Designing a nanobody against chloroplast ribosomal protein L9

This site on chloroplastic 50S ribosomal protein L9, from Pentapetalae, posed a problem of mixed chemistry. Hydrophobic side chains lay among glutamines, charged residues and exposed loop backbone, so a binder had to cover greasy surface without leaving buried polar groups unpaired.

Target sequence: MHSSFRHMLSMFTFLQVKEEAQQLALIFETVGAFKVKRKGGKGKQIFGSVTAQDLVDIIKAQLQREVDKRVVDLPEIRETGEYIAELKLHPEVTARVKLNVSAN

Starting nanobody: QVQLVESGGGLVQSGDSLRLSCTASGRTSDIFLMGWYRQAPGKRRELVADIFDNGRTNYADSVKGRFTISRDNTKDTVYLQMNSLKPEDTAVYYCNAILKGEPIAYWGKGTQVTVSS

Predicted complex (target, then binder):
Amino acid sequence: MHSSFRHMLSMFTFLQVKEEAQQLALIFETVGAFKVKRKGGKGKQIFGSVTAQDLVDIIKAQLQREVDKRVVDLPEIRETGEYIAELKLHPEVTARVKLNVSAN
Amino acid sequence: QVQLVESGGGLVQSGDSLRLSCTASGRTSDIFLMGWYRQAPGKRRELVADIFDNGRTNYADSVKGRFTISRDNTKDTVYLQMNSLKPEDTAVYYCNAILKGEPIAYWGKGTQVTVSS
Repeated sequence: MHSSFRHMLSMFTFLQVKEEAQQLALIFETVGAFKVKRKGGKGKQIFGSVTAQDLVDIIKAQLQREVDKRVVDLPEIRETGEYIAELKLHPEVTARVKLNVSAN
Repeated sequence: QVQLVESGGGLVQSGDSLRLSCTASGRTSDIFLMGWYRQAPGKRRELVADIFDNGRTNYADSVKGRFTISRDNTKDTVYLQMNSLKPEDTAVYYCNAILKGEPIAYWGKGTQVTVSS
């Protein structure tokens, strides 16, 4: 296989994956905040936490979109409030996903 | 809330074409993205094509060059033109919509497409 041809194919494949990541990022940033409920404790505290796996499950259930939990960078969530997760969908594409955590 | 109604499914031969339609009603001005998914027996539901409110489109690799998604002037109806149909395109095709500010997808009831060899 000619080396120039092989390099060209790698670039083309990379660009298609990046474009798909950009479109998914736009969807996440447009749909607004995902609502998450947990059992409330004292004040703003919640029982348990909200994990990367929880977010992946919510996205799949609500938007039918698959996300690998390993790309999710989520702050530690121990209280009600508004949070932003970062999803590294591609080396050049990071999506911001909003969460609203509230007590039942 | 948005309601979605599909039409245009049916039984066709390999190599034939079909055109699916999906009409939205309700809060259609908030629609950000409309598209088509399909599900064959024993398989999970997969994206076929979608179209954003700015006209940008996306296609599954398996349908590129054969299927075309488009939208009417009112943006309430989307179409899926399916050319060069193959038996592996056999599935229930579902219309989908995503609205601005609402992280939940709306779905139609689906329309069966069957491609015989």

All structures, and all verdicts on whether a swap strengthened, weakened or maintained binding, were computed rather than measured. Numbering is sequential along each chain, and residues belong to the nanobody unless marked as the target's. Each design was built on and compared with the best so far, called the parent, and its swaps were kept only if it improved on that parent.

The first design changed Phe32 to Asn in CDR1, and Pro103 to Phe and Ala105 to Pro in CDR3. It was predicted to bind far worse, and could not be placed reliably on the target. Proline cannot donate a backbone hydrogen bond, which may have disrupted the pairing Ala105 had with target Gln62, but any of the swaps could have contributed.

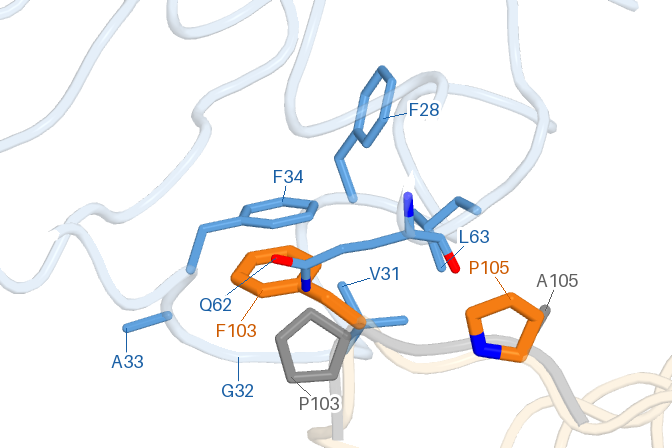
Pro103 to Phe and Ala105 to Pro, overlaid on the parent's pose near target Val31, Phe34 and Gln62, with old side chains gray, new ones orange and target residues blue. Throughout, dashed lines are the polar contacts of just the one model drawn; some don't hold up in repeat predictions, and the text doesn't count them.

Asn58 to Phe in CDR2, with Gly101 to Asp in CDR3, raised predicted affinity and gave a new parent. Asn58 had only grazed target Gln23, whereas the ring lay against target Glu19, Glu20 and Gln23. Position 101 kept its backbone hydrogen bond to target Thr30. Better coverage of the helix was a plausible cause, though neither swap was tested alone.

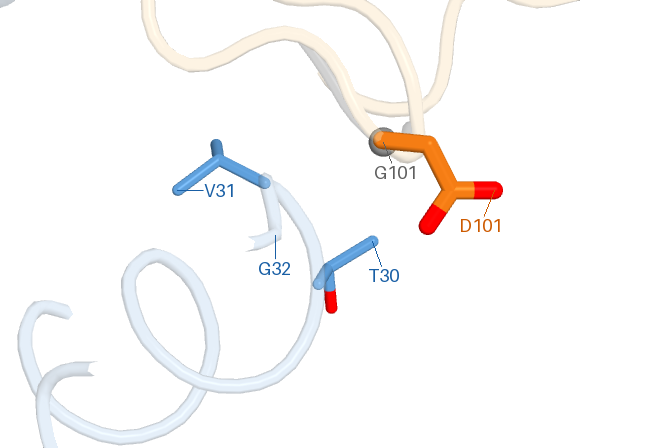
Gly101 to Asp beside target Thr30, Val31 and Gly32.

Arg56 to Lys in CDR2 left predicted affinity essentially unchanged. Arginine had brushed target Gln22 and Gln23, and lysine found no lasting partner, consistent with a peripheral position tolerating either cation.

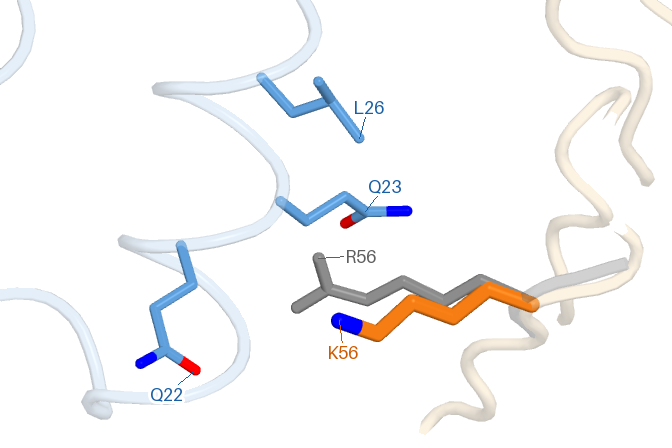
Arg56 to Lys near target Gln22, Gln23 and Leu26.

With Phe32 to Met, the nanobody was predicted to bind worse. The ring had covered target Ile27, Thr30 and Val31, while methionine reached only the threonine. Its flexibility may have made this smaller contact a poor trade.

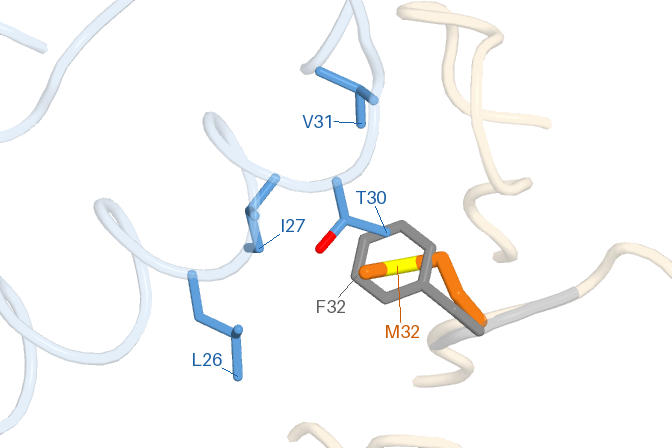
Phe32 to Met beside target Ile27, Thr30 and Val31.

Combining Asp101 to Gly, Pro103 to Ala and Ala105 to Ser lowered predicted affinity. Ala103 still touched target Val31 and Phe34, but its backbone hydrogen bond moved from target Gln62 to that valine. Positions 101 and 105 kept their backbone partners, so a floppier CDR3 was one possible explanation.

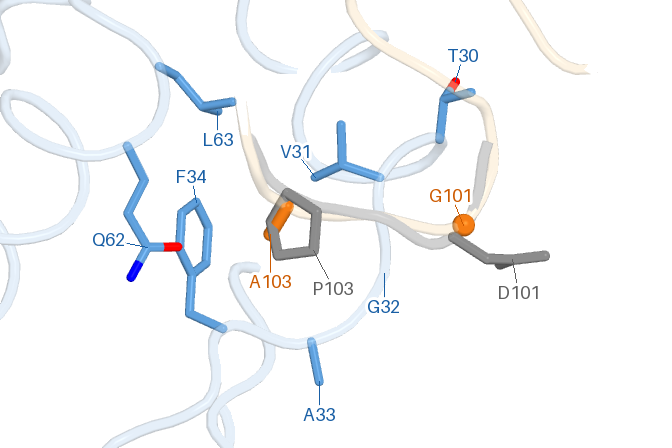
Pro103 to Ala and Asp101 to Gly near target Thr30, Val31, Phe34 and Gln62.

Glu102 to Val with Pro103 to Ile gave a much lower predicted affinity. Ile103 reached further hydrophobic residues, target Phe28 and Leu63, but the nanobody shifted and positions 101 to 103 lost their backbone hydrogen bonds to target Thr30, Val31 and Gln62. Extra packing apparently did not compensate.

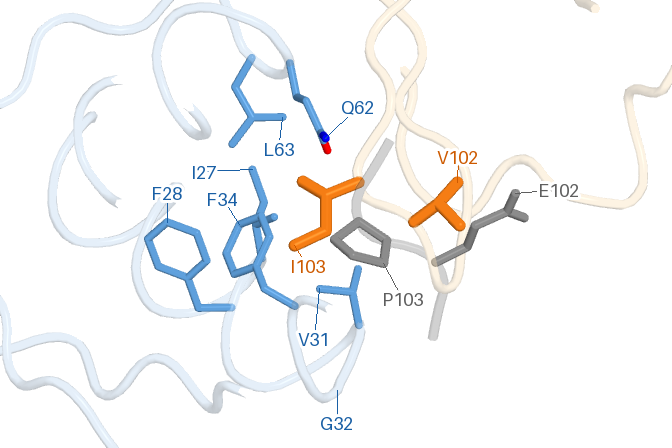
Pro103 to Ile and Glu102 to Val near target Phe28, Val31, Phe34 and Leu63.

A design pairing Phe32 to Asn with Ala105 to Tyr was predicted to bind much worse. Tyr105 kept the backbone bond to target Gln62, hydrogen-bonded to target Gln23 and leaned on target Leu63. Asn32 exchanged the ring's packing for a hydrogen bond to target Thr30. Lost hydrophobic cover or crowding by tyrosine could have outweighed the new bonds.

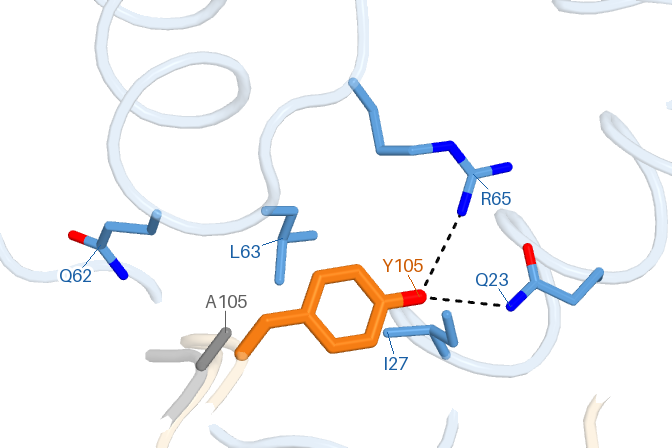
Ala105 to Tyr among target Gln23, Gln62 and Leu63.

Glu102 to Pro was predicted to bind better and was carried forward. Proline gave up glutamate's backbone hydrogen bond to target Val31 and made no stable contact itself, while Phe58 gained target Gln22 and Ile98 moved from target Leu63 to Ile27. These contacts did not clearly explain the gain; proline may have stiffened CDR3 in a useful shape.

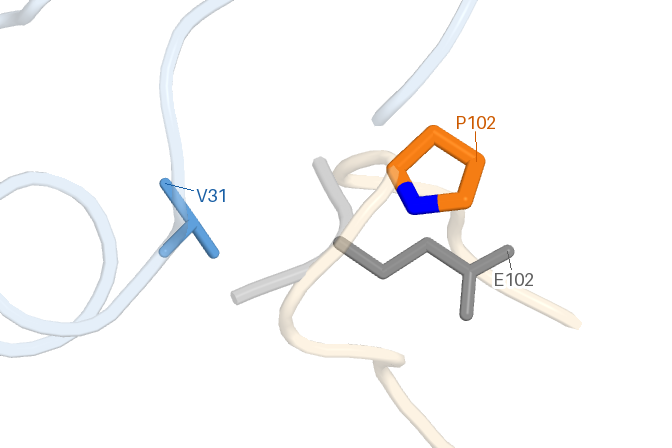
Glu102 to Pro beside target Val31.

After Phe32 to Tyr, Phe52 to Leu and Arg56 to Lys, predicted affinity was far lower. Tyr32 preserved the old ring's contacts, and Lys56 rested on target Leu26. In CDR2, Leu52 kept target Leu26 but lost target Gln23 and Ile27, making it a suspect, although the swaps were not separated.

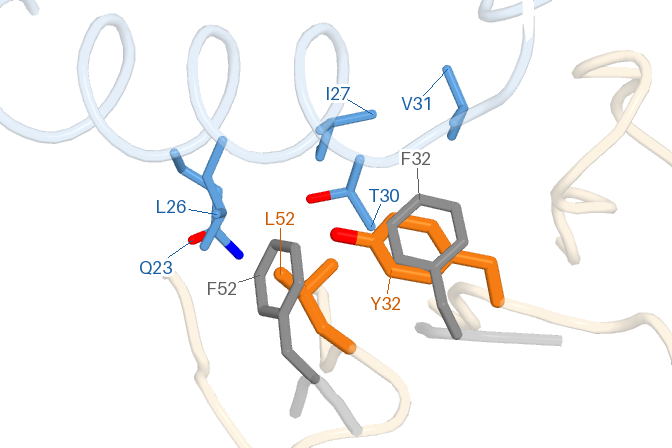
Phe32 to Tyr and Phe52 to Leu along target Gln23, Leu26, Ile27 and Thr30.

Phe58 to Asn, together with Tyr59 to His, sharply reduced predicted affinity. Phe58 had covered target Gln22, Gln23 and Leu26, while Tyr59 had skimmed target Glu19. Neither replacement held a contact and the binding pose moved, suggesting that this aromatic stretch helped seat CDR2.

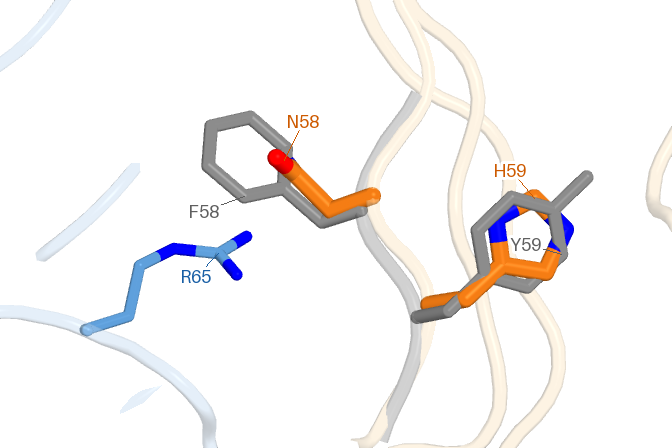
Phe58 to Asn and Tyr59 to His, with the parent overlaid on the new pose and target Arg65 drawn.

The design with Phe32 to Gly, Ile98 to Trp and Leu99 to Ile was predicted to bind far worse. Glycine surrendered the ring's packing, and position 99 remained marginal. Trp98 extended beyond target Ile27 to target Leu63 and Arg65, while framework Tyr37 lost its hydrogen bond to that arginine, perhaps because the bulky indole intruded.

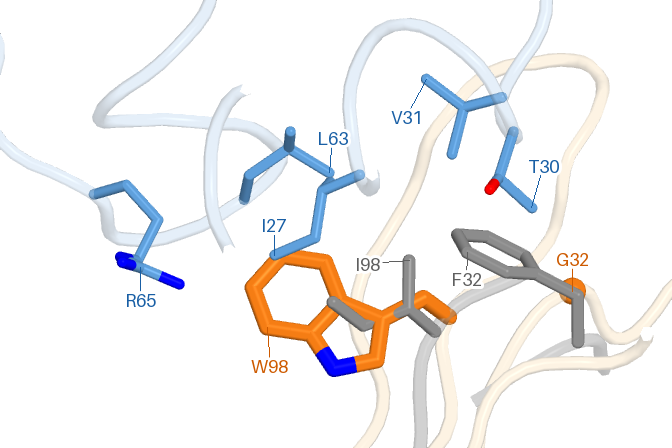
Ile98 to Trp and Phe32 to Gly near target Ile27, Thr30, Leu63 and Arg65.

For Phe32 to Val, Leu99 to Ser and Lys100 to Phe, predicted affinity was higher, and all three entered the parent. Phe100 lay against target Val31 and Gly32, where lysine had touched target Thr30 and Val31, and it retained the backbone bond to that glycine. A flat ring can fit closely over glycine, which may have helped. Ser99 stayed marginal, and Val32, like methionine earlier, touched only target Thr30, so valine may have been tolerated rather than beneficial.

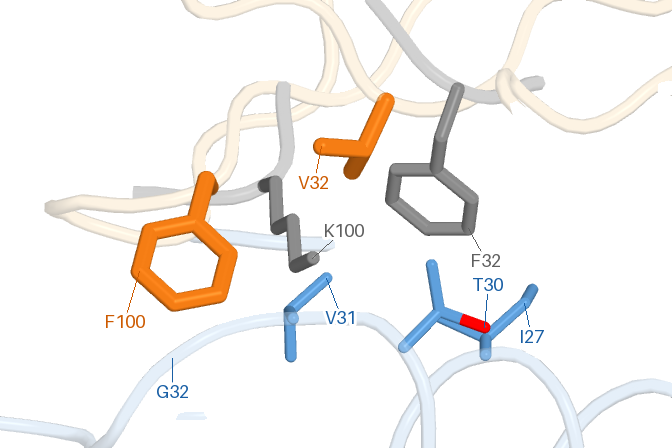
Lys100 to Phe and Phe32 to Val beside target Thr30, Val31 and Gly32.

Changing Leu33 to Tyr, Phe100 to Leu and Pro103 to Asn gave a design predicted to bind worse. Tyr33 in CDR1 added a hydrogen bond to target Gln23, but Leu100 let go of target Gly32. Asn103 bonded to that glycine's backbone instead of target Gln62, and the pose shifted, suggesting a poorer CDR3 fit.

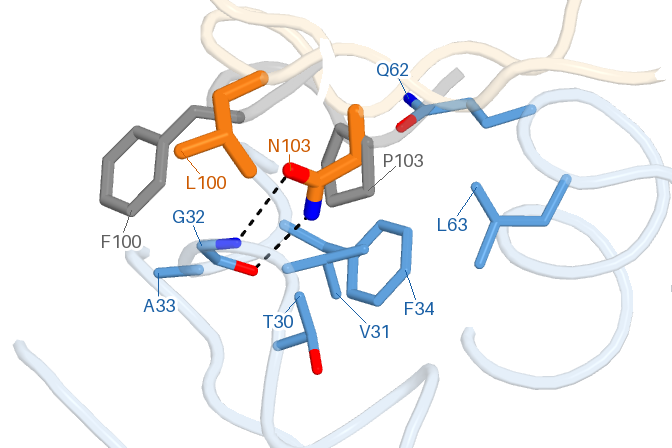
Pro103 to Asn and Phe100 to Leu near target Val31, Gly32, Phe34 and Gln62.

With Leu33 to Ser, Arg56 to Asn and Pro102 to Leu, predicted affinity fell steeply. Ser33 lost the packing against target Ile27, while Asn56 still met target Leu26. Leu102 had no steady partner, but its neighbors lost a salt bridge to target Lys35 and a backbone bond to target Gln62, as might follow from a loosened loop.

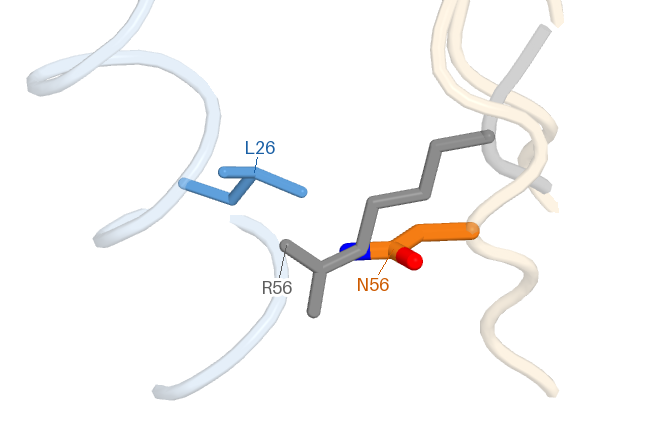
Arg56 to Asn beside target Leu26.

Pro103 to Arg alone was predicted to bind much worse. Arginine still touched target Val31 and Phe34 and hydrogen-bonded to the nearby target backbone, yet the bond to target Gln62 disappeared. The nanobody moved, and Phe100 lost its backbone pairing with target Gly32. This largely hydrophobic spot seemed to suit compact, rigid proline.

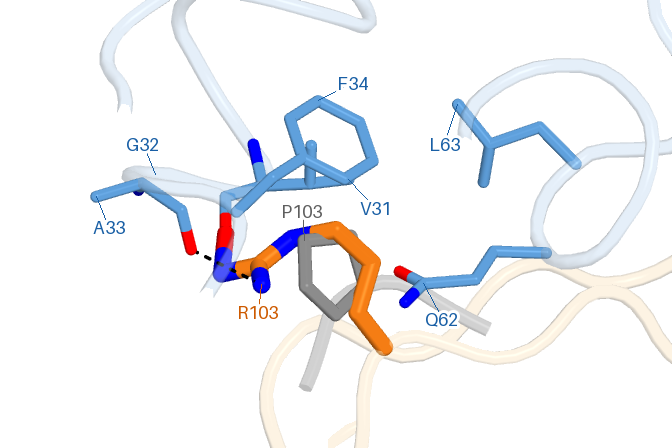
Pro103 to Arg among target Val31, Ala33, Phe34 and Gln62.

Asp50 to Thr, Phe52 to Gln and Arg56 to Ile, all in CDR2, together lowered predicted affinity. Position 50 lost its hydrogen bond to target Gln23, Gln52 only skimmed target Leu26 and Thr30 where the ring had packed, and Ile56 left that leucine. The combination probably loosened the hold on the helix.

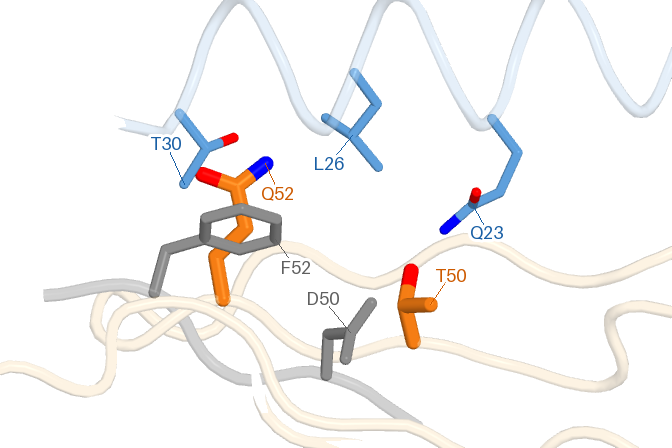
Phe52 to Gln and Asp50 to Thr near target Gln23, Leu26 and Thr30.

The best design overall carried Phe32 to Val, Asn58 to Phe, Leu99 to Ser, Lys100 to Phe, Gly101 to Asp and Glu102 to Pro. It was predicted to bind far better than the start, with a confidently modelled interface.

Final sequence: QVQLVESGGGLVQSGDSLRLSCTASGRTSDIVLMGWYRQAPGKRRELVADIFDNGRTFYADSVKGRFTISRDNTKDTVYLQMNSLKPEDTAVYYCNAISFDPPIAYWGKGTQVTVSS

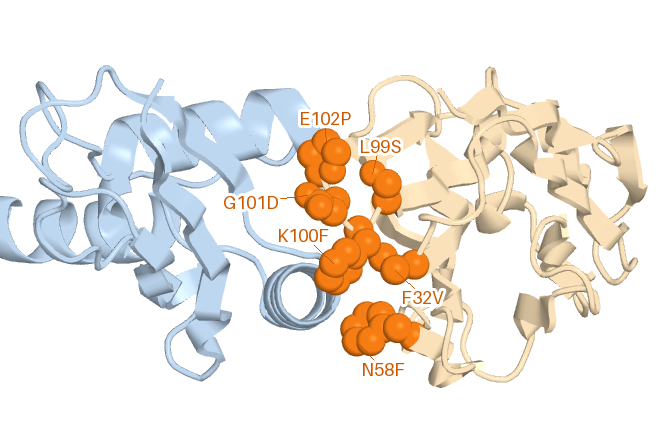
The final complex, with the target pale blue, the nanobody pale orange and side chains that differ from the start as orange spheres.

The predictions favored aromatic rings at positions 52 and 58 along the target helix from Glu19 to Thr30, with aliphatic Leu33 and Ile98 against target Ile27. Polar Tyr37 and Asp50 paired with target Gln23. In CDR3 they favored a ring at 100 over target Val31 and Gly32, an acid at 101 near target Lys35, prolines at 102 and 103, and a small residue at 105 whose backbone met target Gln62. Of these preferences, only the prolines were supported by single swaps. The predictions argued against methionine at 32, stripping the CDR2 rings, adding bulk at 98 or 105, and replacing Pro103, even when the replacement made new contacts.